# Side-chain swaps in a minibinder against an ABM domain-containing protein

Target, an ABM domain-containing protein: MLGPRHRRARDGVAFAVVIEVDNSREDPEEGRRGLREELLPVLRGLPGFQSAQLMAAHERGLGFACVVFATREQAEELAGWFTVGAVIRPGVTVVRNEVIEVVASA

Starting binder: MSDEELLELLKKKLGEPYAFNKPQEKALVRALRGKKPENPYQRFVMASFRKPIEEVKEELKKQ

This is the structural model for those sequences.
Amino acid sequence: MLGPRHRRARDGVAFAVVIEVDNSREDPEEGRRGLREELLPVLRGLPGFQSAQLMAAHERGLGFACVVFATREQAEELAGWFTVGAVIRPGVTVVRNEVIEVVASA
Amino acid sequence: MSDEELLELLKKKLGEPYAFNKPQEKALVRALRGKKPENPYQRFVMASFRKPIEEVKEELKKQ
Repeated sequence: MLGPRHRRARDGVAFAVVIEVDNSREDPEEGRRGLREELLPVLRGLPGFQSAQLMAAHERGLGFACVVFATREQAEELAGWFTVGAVIRPGVTVVRNEVIEVVASA
Repeated sequence: MSDEELLELLKKKLGEPYAFNKPQEKALVRALRGKKPENPYQRFVMASFRKPIEEVKEELKKQ
């Protein structure tokens, strides 16, 4: 591995929780507000949190999230709250949930 | 009021398929009883359902 300033956020192994949701029953404006104002601040406070991309295409009933953590255990802890089939917000149901190694990022 | 009764009130307010997992249910009941989250996960769930939780709590106060 690299010297004293190795990995952490740039060079180390990190793990993403990759979530797909069906958001077809959610009001798009309220959905965007909730993601920005309610969900993201909570995610930023989670142990090991590194970054999040919260994506929505409401016209297609589609939502994705990629939330990156420093360790697999931290990612898996969050993923346990997004079980497939769960209603995680009004009008939003989890369709897919995976914890995946981050191989490269920019 | 029992945990189950509180969750049923919330589910009726939501009008959606009621597929909560166990950790969500615990967080939702805590919020409905006016208690603070014990961990970041509960905070996440409470934030996600803040509006319907507040609506149920307001209805209970009016009764």

All structures and binding outcomes here were predicted by computation, not measured experimentally.

## Helix 3 and the binder's loops

Step 1, N39D, changed a binder loop asparagine that grazed target Trp81. The swap was predicted to leave the target held about equally tightly, and the starting design remained the incumbent. Asp39 made no lasting contact, while binder Tyr18 came to rest on target Pro90. The original contact was probably dispensable.

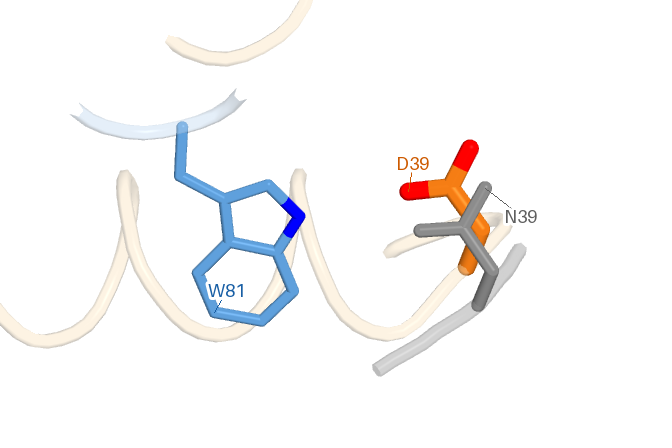
N39D beside target Trp81, with the old side chain gray, the new one orange and target residues blue. Only one of the repeated predictions is pictured each time, with dashes for its possible hydrogen bonds; the description keeps to bonds found in a majority of the models.

Step 2, F44E, replaced a helix 3 ring that lay against target Leu39, Val42 and Phe82. It was predicted to be unfavorable for binding and was dropped. No reliable pose emerged, plausibly because burying a carboxylate among hydrophobic side chains is costly.

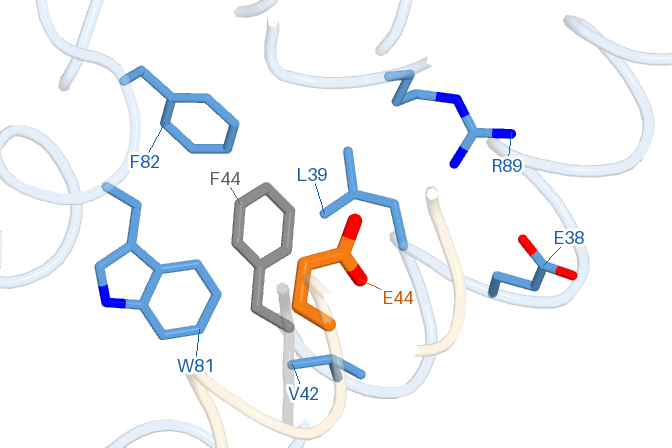
F44E among target Glu38, Leu39, Val42 and Phe82.

Step 3, P40A+Y41F+F44R, altered the same ring and two other helix 3 residues: Pro40, on target Leu46, and Tyr41, on target Glu77, Leu78 and Trp81. Modelled binding showed a large loss relative to the incumbent. The variant could not be placed confidently. Another charge at position 44 was a likely cause, though the swaps were not separated.

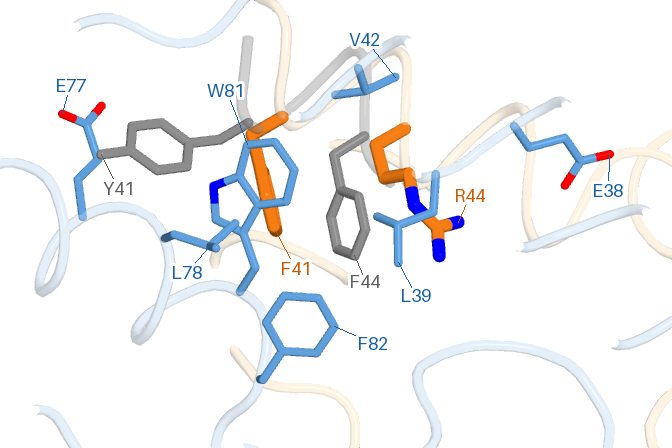
F44R and Y41F near target Leu39, Val42, Leu78 and Trp81.

Step 4, F49A+R50Y, moved along helix 3. Phe49 covered the target loop from Val87 to Pro90, and Arg50 formed a salt bridge with target Glu38 while lying near the like-charged target Arg33. Predicted affinity stood below the incumbent's. Neither replacement held a steady contact, so lost packing, lost charge pairing or both could have been responsible.

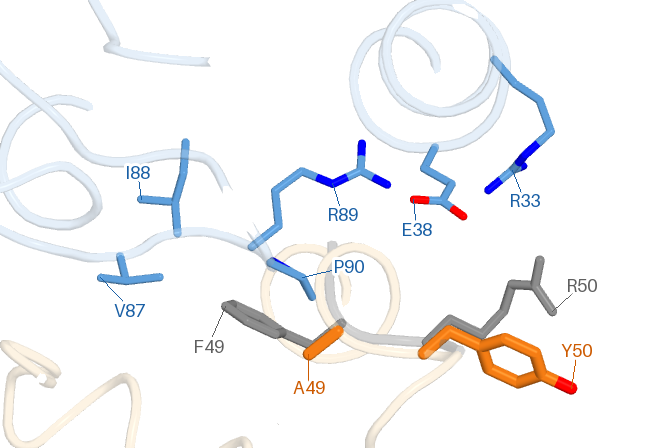
F49A and R50Y with target Arg33, Glu38 and Val87 to Pro90.

Step 5, P52L, replaced a helix 3 proline that only brushed target Pro90. In the model it likely left complex formation unaffected, and it was not retained. Leu52 found no stable partner, suggesting a peripheral position.

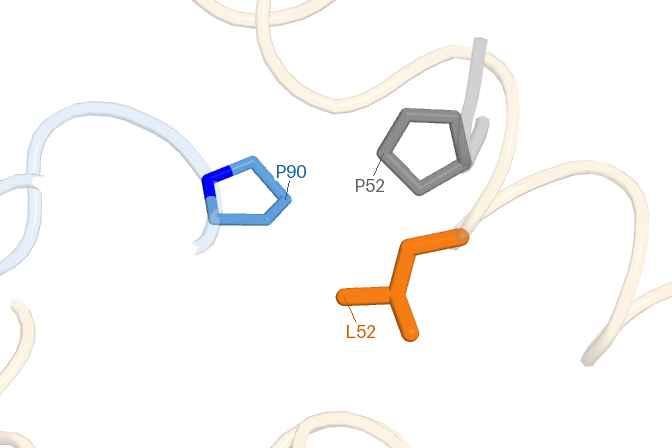
P52L near target Pro90.

Step 6, E16K+Q42F, changed loop residue Glu16, salt-bridged to target Arg25, and helix 3 residue Gln42, at the edge of target Trp81. The target was expected to be held about as tightly as before, so the incumbent stayed. Lys16 lay against Arg25 despite their like charges, and Phe42 merely skimmed Trp81. Binder Phe44 reached target Glu38, while binder Arg50 left both Glu38 and Arg33. Neither salt bridge appeared essential in this combination.

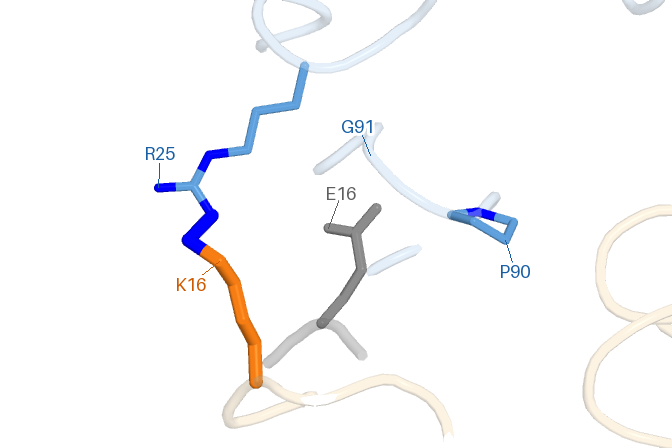
E16K with target Arg25, Pro90 and Gly91.

Step 7, Y18T+P40R+A47L, involved loop residue Tyr18, which lacked a steady contact, and helix 3 residues Pro40 and Ala47, on target Leu46 and Glu38 respectively. The combination was predicted to be favorable for binding and became the incumbent. Thr18 grazed target Val87, Arg40 spanned target Leu46, Pro47 and Trp81, and Leu47 stayed on Glu38. Added packing may have helped, but no single swap could be credited.

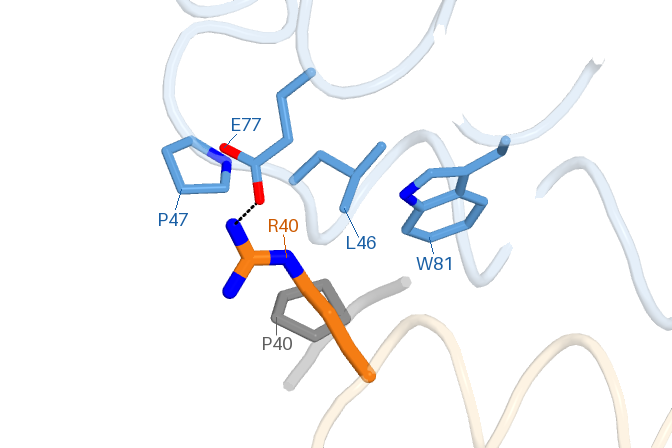
P40R with target Leu46, Pro47, Glu77 and Trp81.

## Around target Pro90 and Trp81

Step 8, L14S+E16H+R50E, changed helix 1 residue Leu14, seated on target Pro90, along with Glu16, now only brushing target Arg25, and Arg50, paired with target Glu38. Computed binding registered a loss against the incumbent. Ser14 scarcely reached Pro90, His16 rested on Arg25, and Glu50 faced Glu38. Reduced hydrophobic contact and repulsion between carboxylates were both plausible causes.

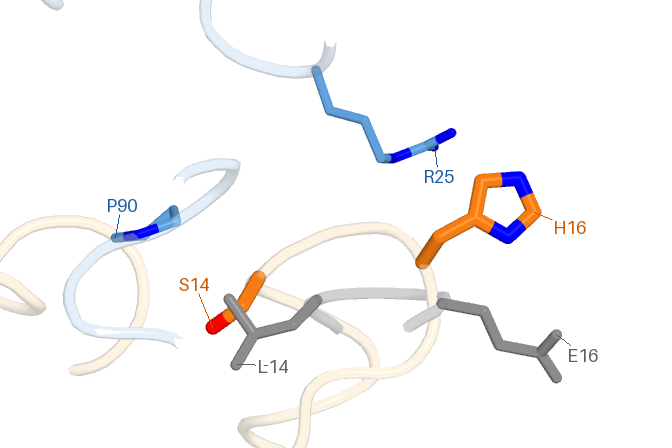
E16H and L14S with target Arg25 and Pro90.

Step 9, L14Y, changed only the leucine on target Pro90. Predicted affinity fell far below the incumbent's. Tyr14 still lay on Pro90, so the contacts did not explain the drop. The bulkier, more rigid side chain may have fitted poorly.

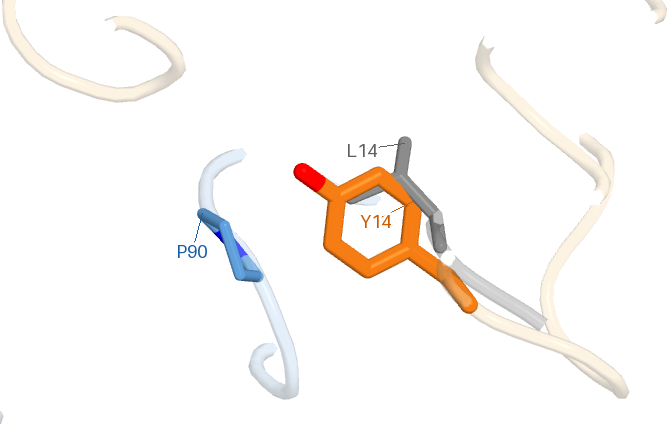
L14Y against target Pro90.

Step 10, R40I+Y41V, replaced Arg40, on target Leu46, Pro47 and Trp81, and Tyr41, also on Trp81. The pair was predicted to strongly disfavor complex formation. No dependable pose was found. Valine could not have offered tyrosine's broad ring surface, and two adjacent β-branched residues may also have unsettled helix 3.

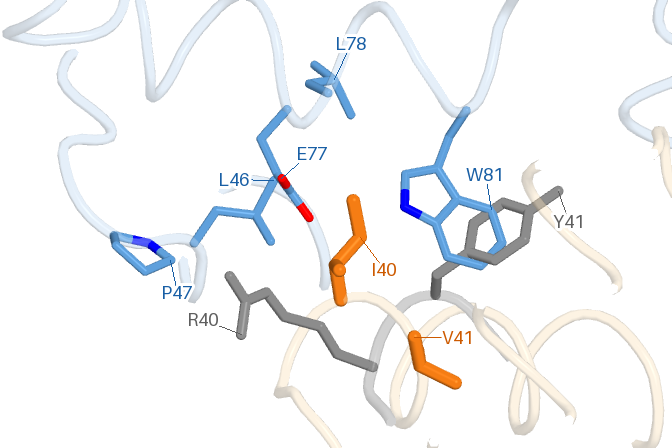
R40I and Y41V near target Leu46, Pro47, Leu78 and Trp81.

Step 11, E16Y+P17W+F44M, changed two loop residues lightly touching target Arg25 and Val87 respectively, plus Phe44, then contacting target Leu39, Val42, Trp81 and Phe82. The target was predicted to be held much more weakly. Tyr16 lay on Arg25 and Trp17 skimmed target Gly85 and Val87. Met44 lost Phe82 but kept its other partners. A ring may fill that site better, although the bulkier loop could also have been responsible.

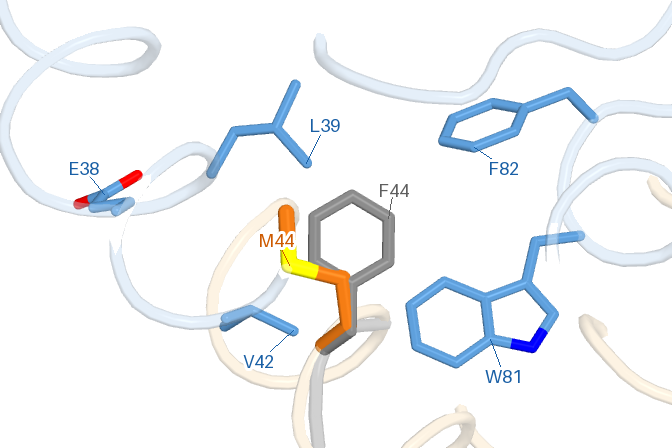
F44M among target Leu39, Val42, Trp81 and Phe82.

## The target's Val87 loop and Glu38 helix

Step 12, L14R+T18W+A19T, altered Leu14 on target Pro90, Thr18 beside target Val87, and loop residue Ala19, whose backbone hydrogen-bonded to that of Val87. It was predicted to be highly unfavorable for binding. The pose was uncertain, leaving it open whether charge near Pro90, crowding near Val87 or a disturbed backbone pairing mattered most.

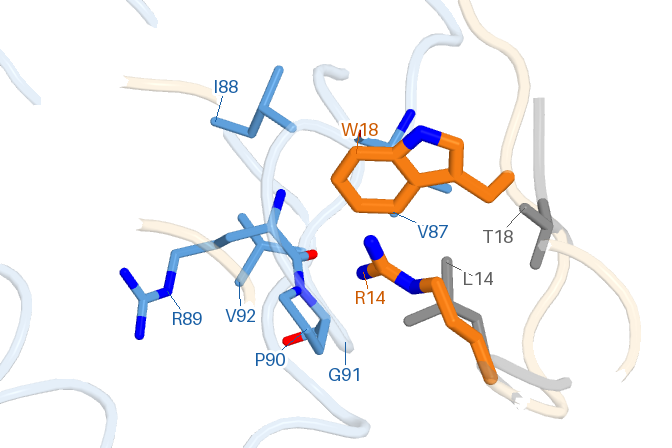
L14R and T18W, laid onto the earlier design's pose, beside target Val87 to Val92.

Step 13, A19K+F44Y, revisited Ala19, paired with target Val87, and Phe44, on target Leu39, Val42, Trp81 and Phe82. Modelled binding showed a gain, making this the new incumbent. Lys19 preserved the backbone hydrogen bond. Tyr44 kept the ring's contacts and added target Glu38, while binder Arg40 left Trp81. An aromatic ring with a polar tip may suit a hydrophobic patch bordered by an acid, but Lys19 could have contributed too.

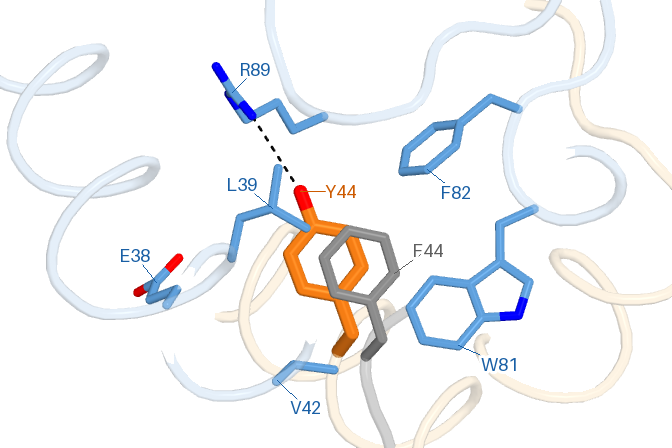
F44Y among target Glu38, Leu39, Val42, Trp81 and Phe82.

Step 14, Q24L, replaced a helix 2 glutamine that hydrogen-bonded to the backbone of target Val87. Expected affinity stood below the incumbent's. Leu24, whose side chain cannot form that bond, only grazed target Val87 and Ile88. New contacts from binder Asn21 to target Ala86 and binder Arg40 to target Gly45 apparently did not compensate.

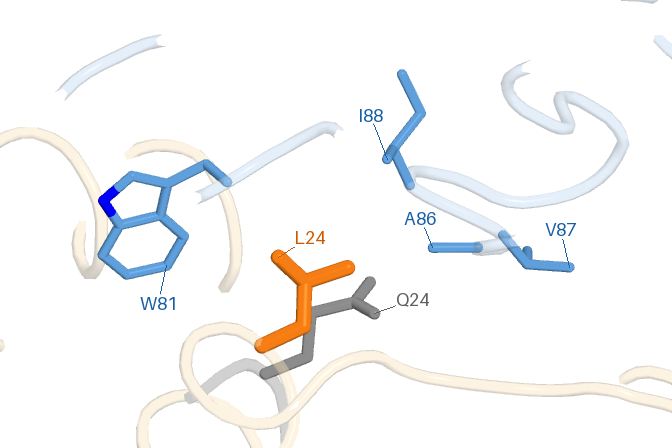
Q24L with target Ala86, Val87 and Ile88.

## Helix 3 opposite target Leu46, Val42 and Glu38

Step 15, R40P, restored the starting residue in place of an arginine that rested on target Leu46 and hydrogen-bonded to the backbone of target Gly45. The prediction was that it likely favored complex formation, and it was adopted. Pro40 kept Leu46, which binder Tyr41 now also reached. Binder Asn21 traded packing on target Thr83 for a hydrogen bond to the backbone of target Trp81, and binder Pro23 gained contact with Trp81 as Tyr44 lost it. Proline may have stiffened the start of helix 3. The result also suggested that step 7 owed its gain to Y18T, A47L or both.

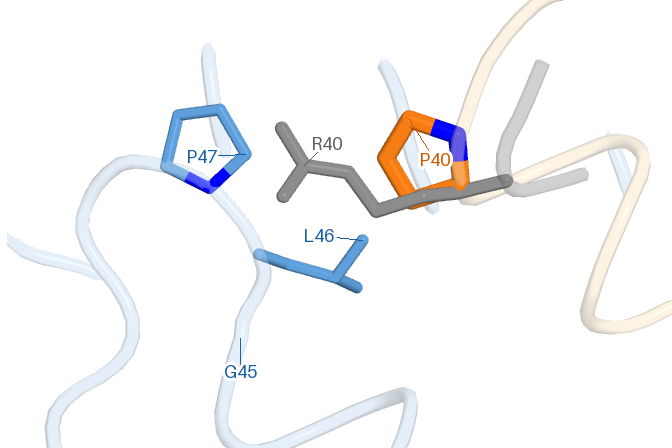
R40P with target Gly45, Leu46 and Pro47.

Step 16, E8K+P17D+R43Y, changed Glu8 in helix 1 and Pro17 in the loop, neither steadily touching the target, and Arg43 in helix 3, on target Val42. The target was predicted to be held more tightly, and all three swaps were kept. Tyr43 remained on Val42, while Lys8 and Asp17 made no lasting contact. A ring may complement valine better than arginine did, but the unchanged contacts left the gain unexplained.

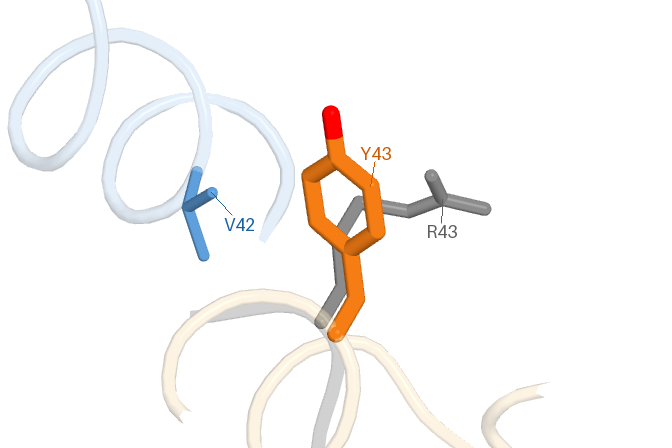
R43Y against target Val42.

Step 17, L47I, exchanged the leucine on target Glu38 for its isomer. It was predicted to be roughly neutral for binding, and Leu47 stayed. Ile47 made the same contact, suggesting that branching mattered little there.

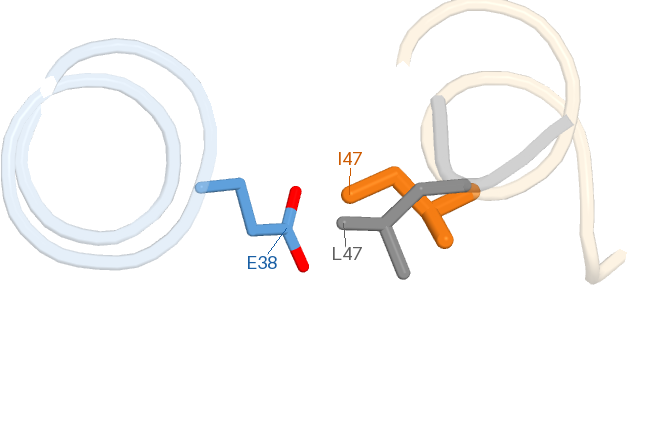
L47I against target Glu38.

## The resulting interface

The best design came from step 16 and carried E8K+P17D+Y18T+A19K+R43Y+F44Y+A47L. It was predicted to bind far better than the starting design, with a confidently modelled interface.

Final binder: MSDEELLKLLKKKLGEDTKFNKPQEKALVRALRGKKPENPYQYYVMLSFRKPIEEVKEELKKQ

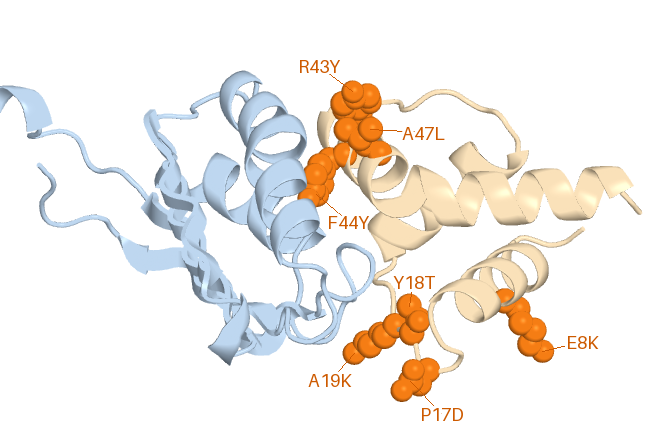
The whole final complex, with the target pale blue, the binder pale orange and side chains differing from the start as orange spheres.

The predictions favored an aromatic face on binder helix 3: Tyr41 against target Leu46, Glu77, Leu78 and Trp81, Tyr44 against target Glu38, Leu39, Val42 and Phe82, and Phe49 along target Val87 to Pro90. Binder Pro40 was preferred to arginine beside target Leu46. Binder Tyr43, Leu47 or Ile47, and Arg50 suited the rim at target Val42 and Glu38, though the evidence came largely from combined swaps.

Along the target's loop, the predictions favored binder Leu14 on Pro90 and hydrogen bonds to the Val87 backbone from the binder's Gln24 side chain and residue 19 backbone. Binder positions 39 and 52 tolerated the swaps tried. The clearest changes to avoid were an acid at binder position 44, tyrosine at 14 and leucine at 24. Variants that removed the ring at 41, 44 or 49, or placed tryptophan at 17 or 18, were also disfavored, mostly in combinations that left the cause uncertain.